# Reading a lysine-rich helix: an antibody against a PTS EIIB domain

The target is a PTS EIIB type-3 domain-containing protein from Bacillota, or possibly one domain of it. EIIB domains pass phosphate along in bacterial sugar uptake. All structures and outcomes here are computed, not measured: likely, perhaps, but unverified.

Target sequence: MKEVLLLCNAGMSSSMIAKKITELLQKKGEDINVTSTTAMANESLFDEKHYDLLLISPQVRMLFNDIKKIADQNNSNIAQVTFDAYAPTPIALEKLSKIILENI

The binder is an antibody Fv with a heavy chain (HC) and a light chain (LC), each numbered sequentially from its first residue.

Starting design, HC then LC: VH: QVQLQESGPGLVKPSQTLSLSCTVSGGSITADFTTWSWIRQYPGKGLEWIGYIDYEGDTLYNPSLKSRITISQHTSENQFSLKLNSVTVADTAVYYCAREELDVEEEDVDVIWGQGTMVTVSS VL: QSVLTQPPSASGSPGQSVTISCTGTSSELEGGYVVSWYQHHPGKAPKLIISENSKRPSGVPDRFSGSKSGNTASLTVSGLQAEDEAEYYCSSLQDGARLVFGGGTKLTVL

Here is the predicted structure of the unmutated complex.
Amino acid sequence: MKEVLLLCNAGMSSSMIAKKITELLQKKGEDINVTSTTAMANESLFDEKHYDLLLISPQVRMLFNDIKKIADQNNSNIAQVTFDAYAPTPIALEKLSKIILENI
Amino acid sequence: QVQLQESGPGLVKPSQTLSLSCTVSGGSITADFTTWSWIRQYPGKGLEWIGYIDYEGDTLYNPSLKSRITISQHTSENQFSLKLNSVTVADTAVYYCAREELDVEEEDVDVIWGQGTMVTVSS
Amino acid sequence: QSVLTQPPSASGSPGQSVTISCTGTSSELEGGYVVSWYQHHPGKAPKLIISENSKRPSGVPDRFSGSKSGNTASLTVSGLQAEDEAEYYCSSLQDGARLVFGGGTKLTVL
Repeated sequence: MKEVLLLCNAGMSSSMIAKKITELLQKKGEDINVTSTTAMANESLFDEKHYDLLLISPQVRMLFNDIKKIADQNNSNIAQVTFDAYAPTPIALEKLSKIILENI
Repeated sequence: QVQLQESGPGLVKPSQTLSLSCTVSGGSITADFTTWSWIRQYPGKGLEWIGYIDYEGDTLYNPSLKSRITISQHTSENQFSLKLNSVTVADTAVYYCAREELDVEEEDVDVIWGQGTMVTVSS
Repeated sequence: QSVLTQPPSASGSPGQSVTISCTGTSSELEGGYVVSWYQHHPGKAPKLIISENSKRPSGVPDRFSGSKSGNTASLTVSGLQAEDEAEYYCSSLQDGARLVFGGGTKLTVL
């Protein structure tokens, strides 16, 4: 199972997005789990486990380069989530699934 | 064919709670990857999204209305509902329910609205 | 609270083309946000006619087309027919998963 971490500004929509996108990816036959946490540009992101992909939410896009350095040090991919892919609605989740599959 | 029909009182007094139901026919409110929304249209103004409940019972509300809204699932009646507390004349609108569904296999989204119900807030 | 601006009305003769604009600020439409268009005949359910800026759902005639450039989205209705007389709304999904609609445009077919 591949692990994806969604880095966000914290809030109910981010945990809901992570839950819903995990369900969608598994319905598509992909063995991918997405969890969320508050974005921090430090190495504690990898304390608990390895992540195959980090997703940067639109609200924290200014941290992309700092987090990319950490991702590179930990052999993790990174991708920026666009505004139209960052909602727990069906159309946004479909777009997010494509971002994940293209970058993982 | 999935159809949606709003129902509820046409007139509500200020400070009361507005309660509306949306009855779903030709489909299930718990169908995978569906969201069930409430939207309203003010007299002489555009549309405003109120919020939704999805197939798992998770909700998301418009922040400007969040403190007054409850959207609930009633799976045995195949319905979902809106309660809007402490209404004022500014809540006078046509209220619509809508469904958004993702077809995972075709990777396509379908959107269906009800015909709407007029609610007037007046003493 | 609507941040999407539409002209309040538009008109054209049968067979002509009409373009309806939907303008936001750069933070509303330029940042990868997408626009949908709804057709609403009074007394009937609104109908999605354009999604994702330019995609026509099944059953929507080719004479409806959409585009987006910068902070402006456009709906073009070509070959106008009497049944195209309706209200047209743009919408976009904004920060925090908030759905926003434009003020609507009443299209009159002369």

In the predicted complex, HC covers most of a target helix running from M16 to K28 and crowded with lysines. Its acids answer them: D32 pairs with K27, D54 with K20, E56 and D58 with K19 and K20, and E107 with K28. Between these charges, HC F33, L102 and V104 rest on L24 and its neighbors. HC also reaches a second helical stretch, where E100 bonds to the backbone of I91 and V109 lies against its side chain. LC sits to one side, with Y33 on F83, V34 on D84, L93 on A87, and E52 paired with K95.

## The lysine helix

The first mutant is HC D32N/D58E. D32, in CDR-H1, forms a salt bridge with K27. D58, in CDR-H2, pairs with K19 and K20 and also touches M16. One edit removes a charge; the other keeps the charge on a longer side chain.

Regarding the target, the D32N/D58E variant is predicted to be a worse binder than the starting design, which remains the best design so far. Neither new side chain is placed reliably enough to read its contacts. Losing the charge facing K27 may contribute, but the two edits can't be separated.

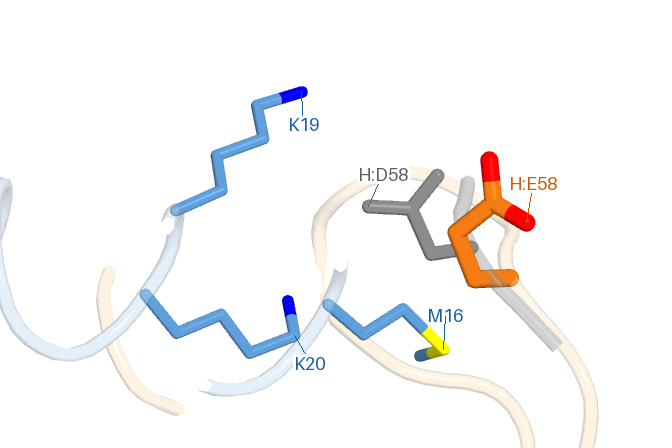
HC D58E beside target residues M16, K19 and K20, with the old side chain in gray, the new one in orange and the target in blue. Throughout, dashed lines are the polar contacts of just the one model drawn; the text follows the consensus of the predictions, so the two can differ.

## The light-chain edge

LC G32D changes CDR-L1. G32 has no side chain to offer and only grazes the target's D84. Aspartate brings a negative charge to the same spot.

If G32D is made, binding to the target is predicted to be better, and the mutant becomes the best design so far. D32 now forms a salt bridge with R61, rests against T82 and bonds to the backbone of F83. LC E52 gives up its contact with I91. The likely benefit is an acid facing a previously unanswered arginine.

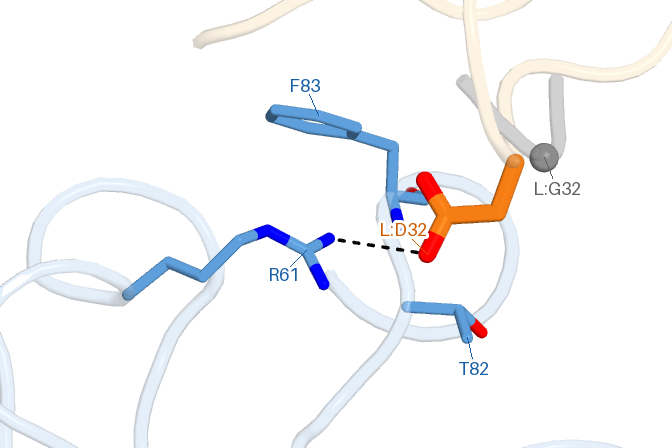
LC G32D, with target residues R61, T82 and F83.

Next is LC A97K, in CDR-L3. A97 is small and just brushes A87 and P88 on the target. Lysine is much longer and positively charged.

A97K probably impairs binding, and the predicted loss is large, so G32D stays in front. K97 does find a hydrogen bond to S13. Even so, a long, charged side chain may be a poor replacement for a small one beside nonpolar A87 and P88.

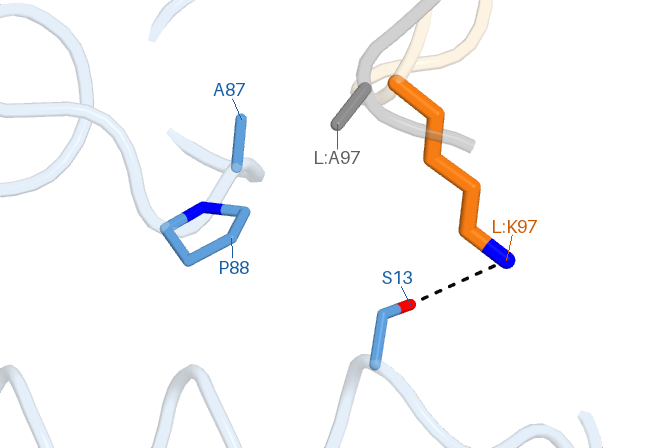
LC A97K, with target residues S13, A87 and P88.

The next mutant pairs HC V104E with LC V34H. V104, in CDR-H3, sits against L24 and K27; V34, in CDR-L1, lies on D84. Both edits exchange a nonpolar side chain for a more polar one.

With V104E/V34H, the overall complex is predicted to be much more loosely bound, and the best design so far is unchanged. Neither new residue has a dependable position. Giving up nonpolar contact may be costly, particularly beside L24, but the pair doesn't show which edit matters more.

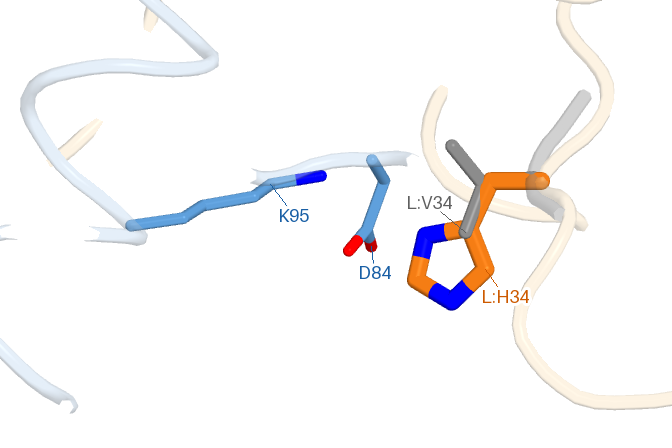
LC V34H, with target residues D84 and K95.

## From I91 to the lysines

HC V111Y is in CDR-H3, near the target's I91. V111 makes no lasting contact with the target, and the edit replaces it with a large aromatic residue.

Here V111Y is examined on its own. Binding to the target is predicted to be enhanced by it, so Y111 is carried forward in the new best design so far. Y111 only skims I91, too little to account for the gain. An aromatic side chain may simply suit this position better than valine.

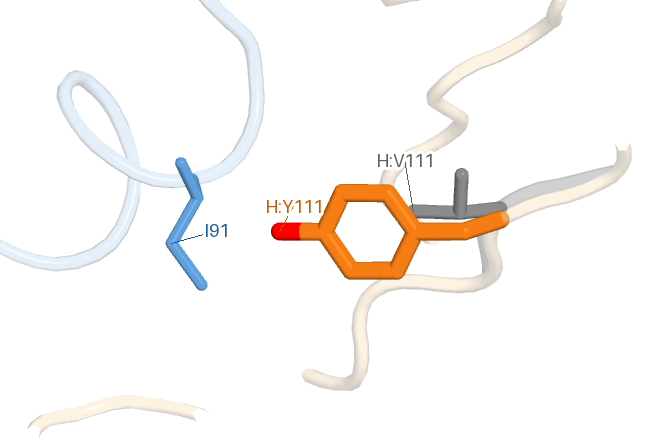
HC V111Y, with target residue I91.

HC E56Q returns to CDR-H2. E56 forms a salt bridge with K20 but also sits close to E23, a like charge. Glutamine has nearly the same shape and no charge.

The predicted binding call for E56Q against the target is no change, and the best design so far keeps E56. Q56 hydrogen-bonds to both K20 and E23. Losing the attraction to lysine may be offset by losing the repulsion from glutamate.

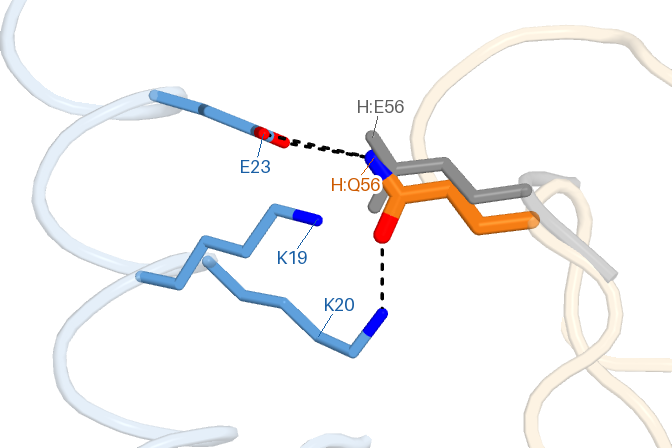
HC E56Q, with target residues K19, K20 and E23.

HC E107S poses a similar question in CDR-H3. E107 pairs with K28 and K98 while lying against E94, another like charge. Serine is shorter and neutral.

Regarding the target, the E107S variant is predicted to be about as good a binder as the best design so far, which is retained. S107 trades the salt bridges for a hydrogen bond to E94. Here too, relief from the neighboring acid may make up for the lost lysine pairing.

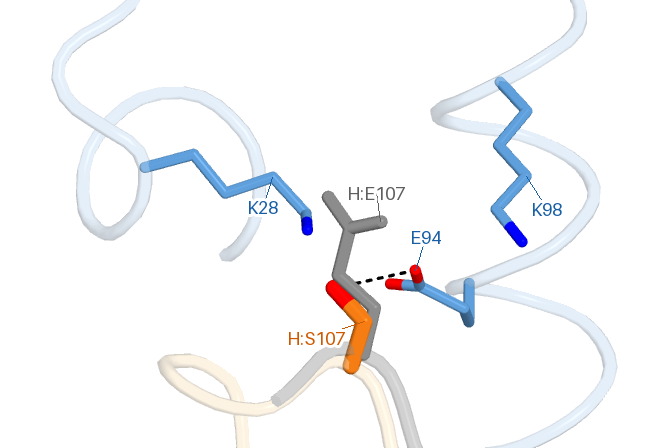
HC E107S, with target residues K28, E94 and K98.

## P88 and the F83 corner

The next mutant is HC L60I/E101Q. L60, in CDR-H2, touched P88 in the starting design but has no steady target contact in the current one. E101, in CDR-H3, just reaches P90. The first edit reshapes a nonpolar side chain; the second removes a charge.

If L60I/E101Q is made, binding to the target is likely to be better by this prediction, and both edits enter the new best design so far. I60 settles against P88, while Q101 grazes P90 much as E101 did. The nonpolar contact with P88 may help, though the gain can't be assigned to either edit alone.

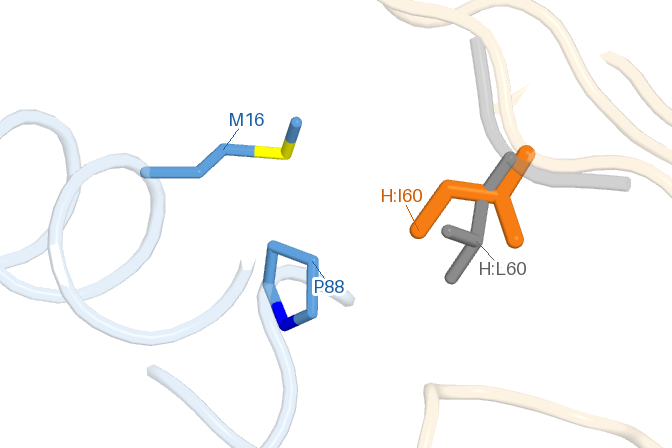
HC L60I, with target residues M16 and P88.

LC D32F revisits the position facing R61. D32 holds its salt bridge there and rests on T82 and F83. Phenylalanine offers a broad aromatic surface without the charge.

D32F probably impairs binding, according to the prediction, and D32 stays. F32 spreads over P58, R61, Q80, T82 and F83, and its backbone bonds to that of F83. Nearby, LC L29 gains F83, L93 gains D84 and D95 bonds to Q59, while Y33 leaves F83. All this added contact apparently doesn't replace the acid's pairing with R61.

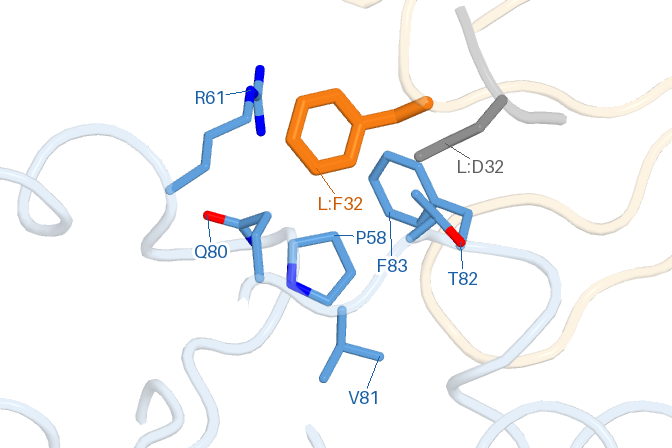
LC D32F, with target residues P58, R61, Q80, V81, T82 and F83.

## CDR-H2 and the A87–T89 loop

HC E56P takes another look at the residue between K20 and E23. E56 still has its salt bridge with K20 and its uneasy closeness to E23. Proline is rigid and has no polar side-chain group.

With E56P, the overall complex is predicted to be more loosely bound, and the best design so far stands. P56 has no lasting target contact. HC D32 also loses K27, and Y55 loses its hydrogen bond to E23. Glutamine could still bond here; proline's side chain can't, which may explain the difference.

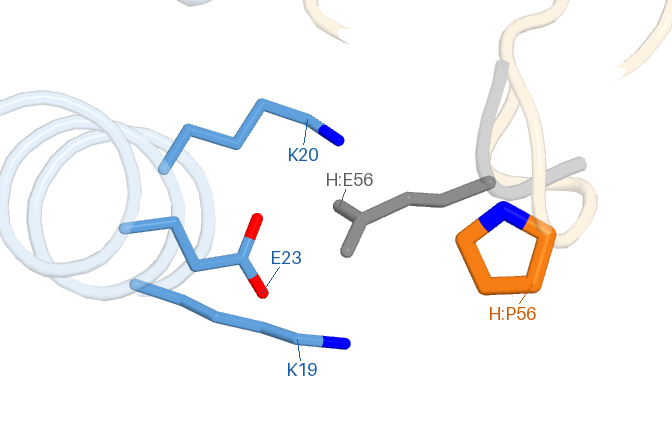
HC E56P, with target residues K19, K20 and E23.

LC L93W is in CDR-L3. L93 lightly touches A87 and T89, and tryptophan is a far bulkier nonpolar side chain.

Here L93W is examined. Binding to the target is predicted to be strongly diminished by it, so L93 remains. W93 presses on A87, P88 and T89, but the whole pose shifts. HC Y52 swaps T89 for P88, including a bond to its backbone, and HC D58 gains K19. In exchange, HC F33 and Y55 both lose their contacts with E23. The extra bulk may cost more in disruption than it earns in contact.

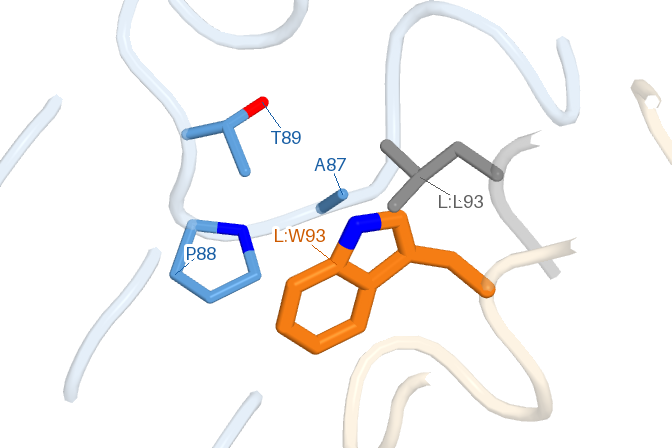
LC L93W, with target residues A87, P88 and T89.

HC D54N changes an acid in CDR-H2 that forms a salt bridge with K20. Asparagine is almost the same size but neutral.

The predicted binding call for D54N against the target is a loss, and a large one; the best design so far keeps D54. N54 merely skims K20 and P88. LC D95 gains a hydrogen bond to Q59 and LC A97 settles on A87, without rescuing the prediction. Since size hardly changes, the missing negative charge is the likeliest cause.

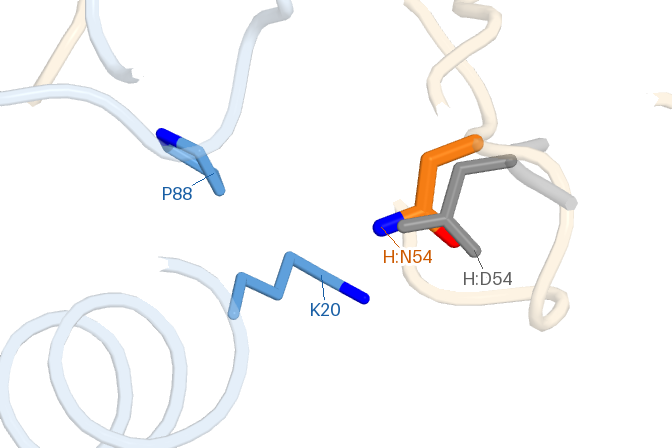
HC D54N, with target residues K20 and P88.

## Around P90

HC T34I is in CDR-H1, where T34 lightly touches P90. The edit exchanges a small polar residue for a larger nonpolar one.

Regarding the target, the T34I variant is predicted to be a much worse binder than the best design so far, which is unchanged. I34 touches P90 just as lightly as T34 did, so the contacts don't explain the drop.

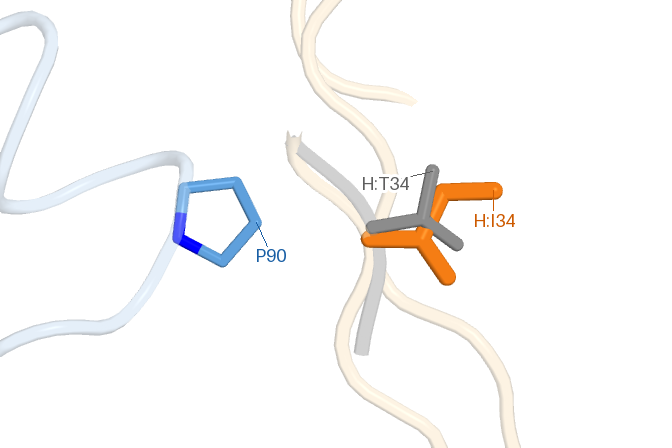
HC T34I, with target residue P90.

The next mutant combines HC Q101E with LC L93V. Q101 grazes P90, and glutamate is the residue the starting design had there. L93 lightly touches A87 and T89; valine is a shorter nonpolar choice.

If Q101E/L93V is made, binding to the target is likely to be poorer, the prediction says, and neither edit is kept. E101 still grazes P90, but V93 no longer holds any steady target contact. Valine may be too short to reach the loop, though the returning charge at HC 101 could also contribute.

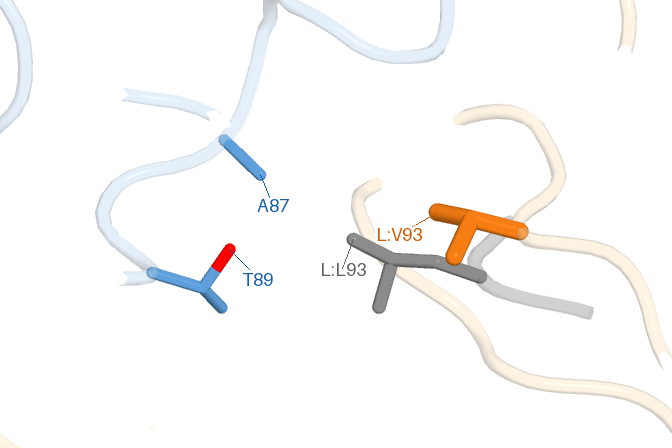
LC L93V, with target residues A87 and T89.

## R61 and I91 revisited

LC D32H again changes the partner of R61, where D32 also rests against T82 and F83. Histidine is polar and aromatic but lacks aspartate's negative charge.

D32H probably impairs binding, with a large predicted loss, and D32 is retained. H32 has no trustworthy placement, so its contacts can't be described. As with phenylalanine, the missing acid opposite R61 is a plausible reason.

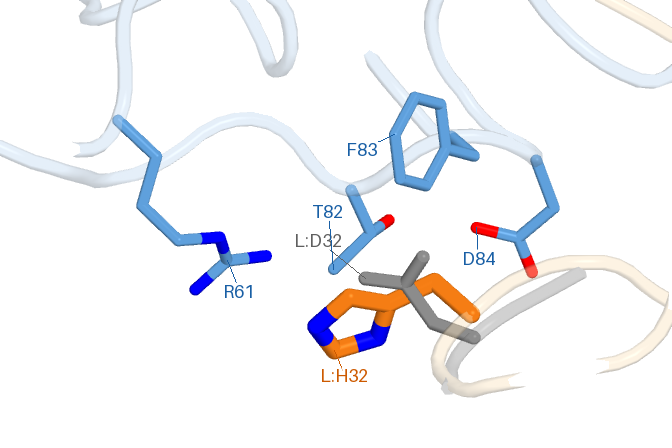
LC D32H laid onto the earlier design's pose, with target residues R61, T82, F83 and D84.

HC Y111V restores the starting residue at this CDR-H3 position. Y111 only skims I91, and valine is smaller and not aromatic.

With Y111V, the overall complex is predicted to be much more loosely bound, and Y111 stays in the best design so far. V111 has no steady contact with the target. This agrees with the earlier preference for tyrosine over valine, though so faint a contact hardly explains its size.

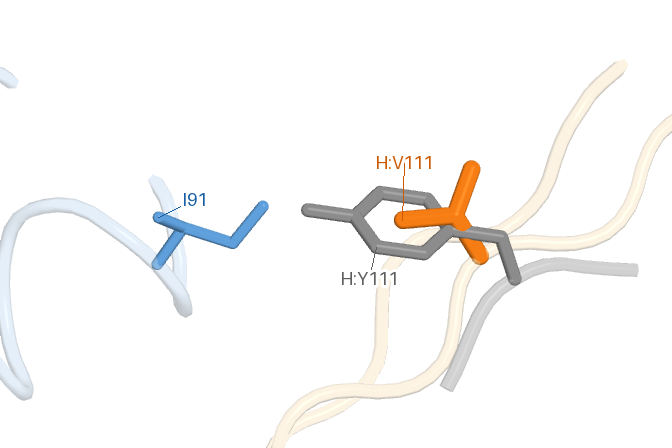
HC Y111V, with target residue I91.

HC Y111W keeps an aromatic side chain at the same position but makes it larger. The residue being replaced is still the tyrosine that skims I91.

Here Y111W is examined. Binding to the target is predicted to be essentially unaffected by it, and the best design so far keeps Y111. W111 has no steady target contact, while HC V109 gains P90. Aromatic character may therefore matter more here than touching I91.

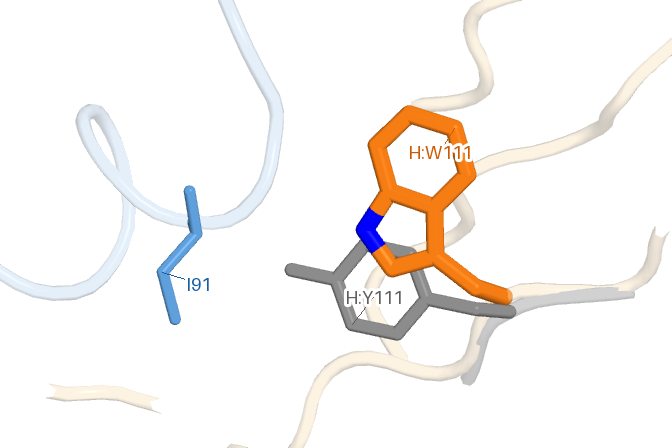
HC Y111W, with target residue I91.

## What this target wants from a binder

The overall best design carries HC L60I, E101Q and V111Y with LC G32D, and is predicted to bind far better than the starting design.

Final design, HC then LC: VH: QVQLQESGPGLVKPSQTLSLSCTVSGGSITADFTTWSWIRQYPGKGLEWIGYIDYEGDTIYNPSLKSRITISQHTSENQFSLKLNSVTVADTAVYYCAREQLDVEEEDVDYIWGQGTMVTVSS VL: QSVLTQPPSASGSPGQSVTISCTGTSSELEGDYVVSWYQHHPGKAPKLIISENSKRPSGVPDRFSGSKSGNTASLTVSGLQAEDEAEYYCSSLQDGARLVFGGGTKLTVL

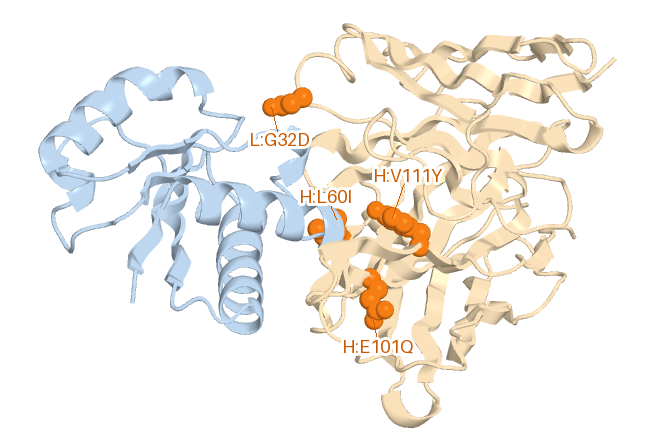
The whole final complex, with the target in pale blue, the binder in pale orange and the side chains that differ from the start as orange spheres.

The predictions favor acids opposite this target's basic residues, but not equally everywhere. HC D54 facing K20 and LC D32 facing R61 look most dependent on their charge: neutral asparagine at the first, and phenylalanine or histidine at the second, are all predicted to weaken binding. Where a target glutamate sits nearby, the charge seems optional. Glutamine does as well at HC 56 and serine at HC 107, while proline at 56 is disfavored. HC D32 and D58 are probably worth keeping, though they were changed only together.

Between the charges, the interface uses nonpolar and aromatic side chains. HC V104 on L24 and LC V34 on D84 look like poor places for polar replacements, again with the doubt of a joint edit. Isoleucine at HC 60 may suit P88, but its gain arrived with E101Q. HC 111 favors tyrosine or tryptophan over valine.

Near the A87–T89 loop, size needs care. The predictions disfavor tryptophan at LC 93 and lysine at LC 97, and valine at 93 may be too small. HC T34 is best left alone, even though its contacts don't say why.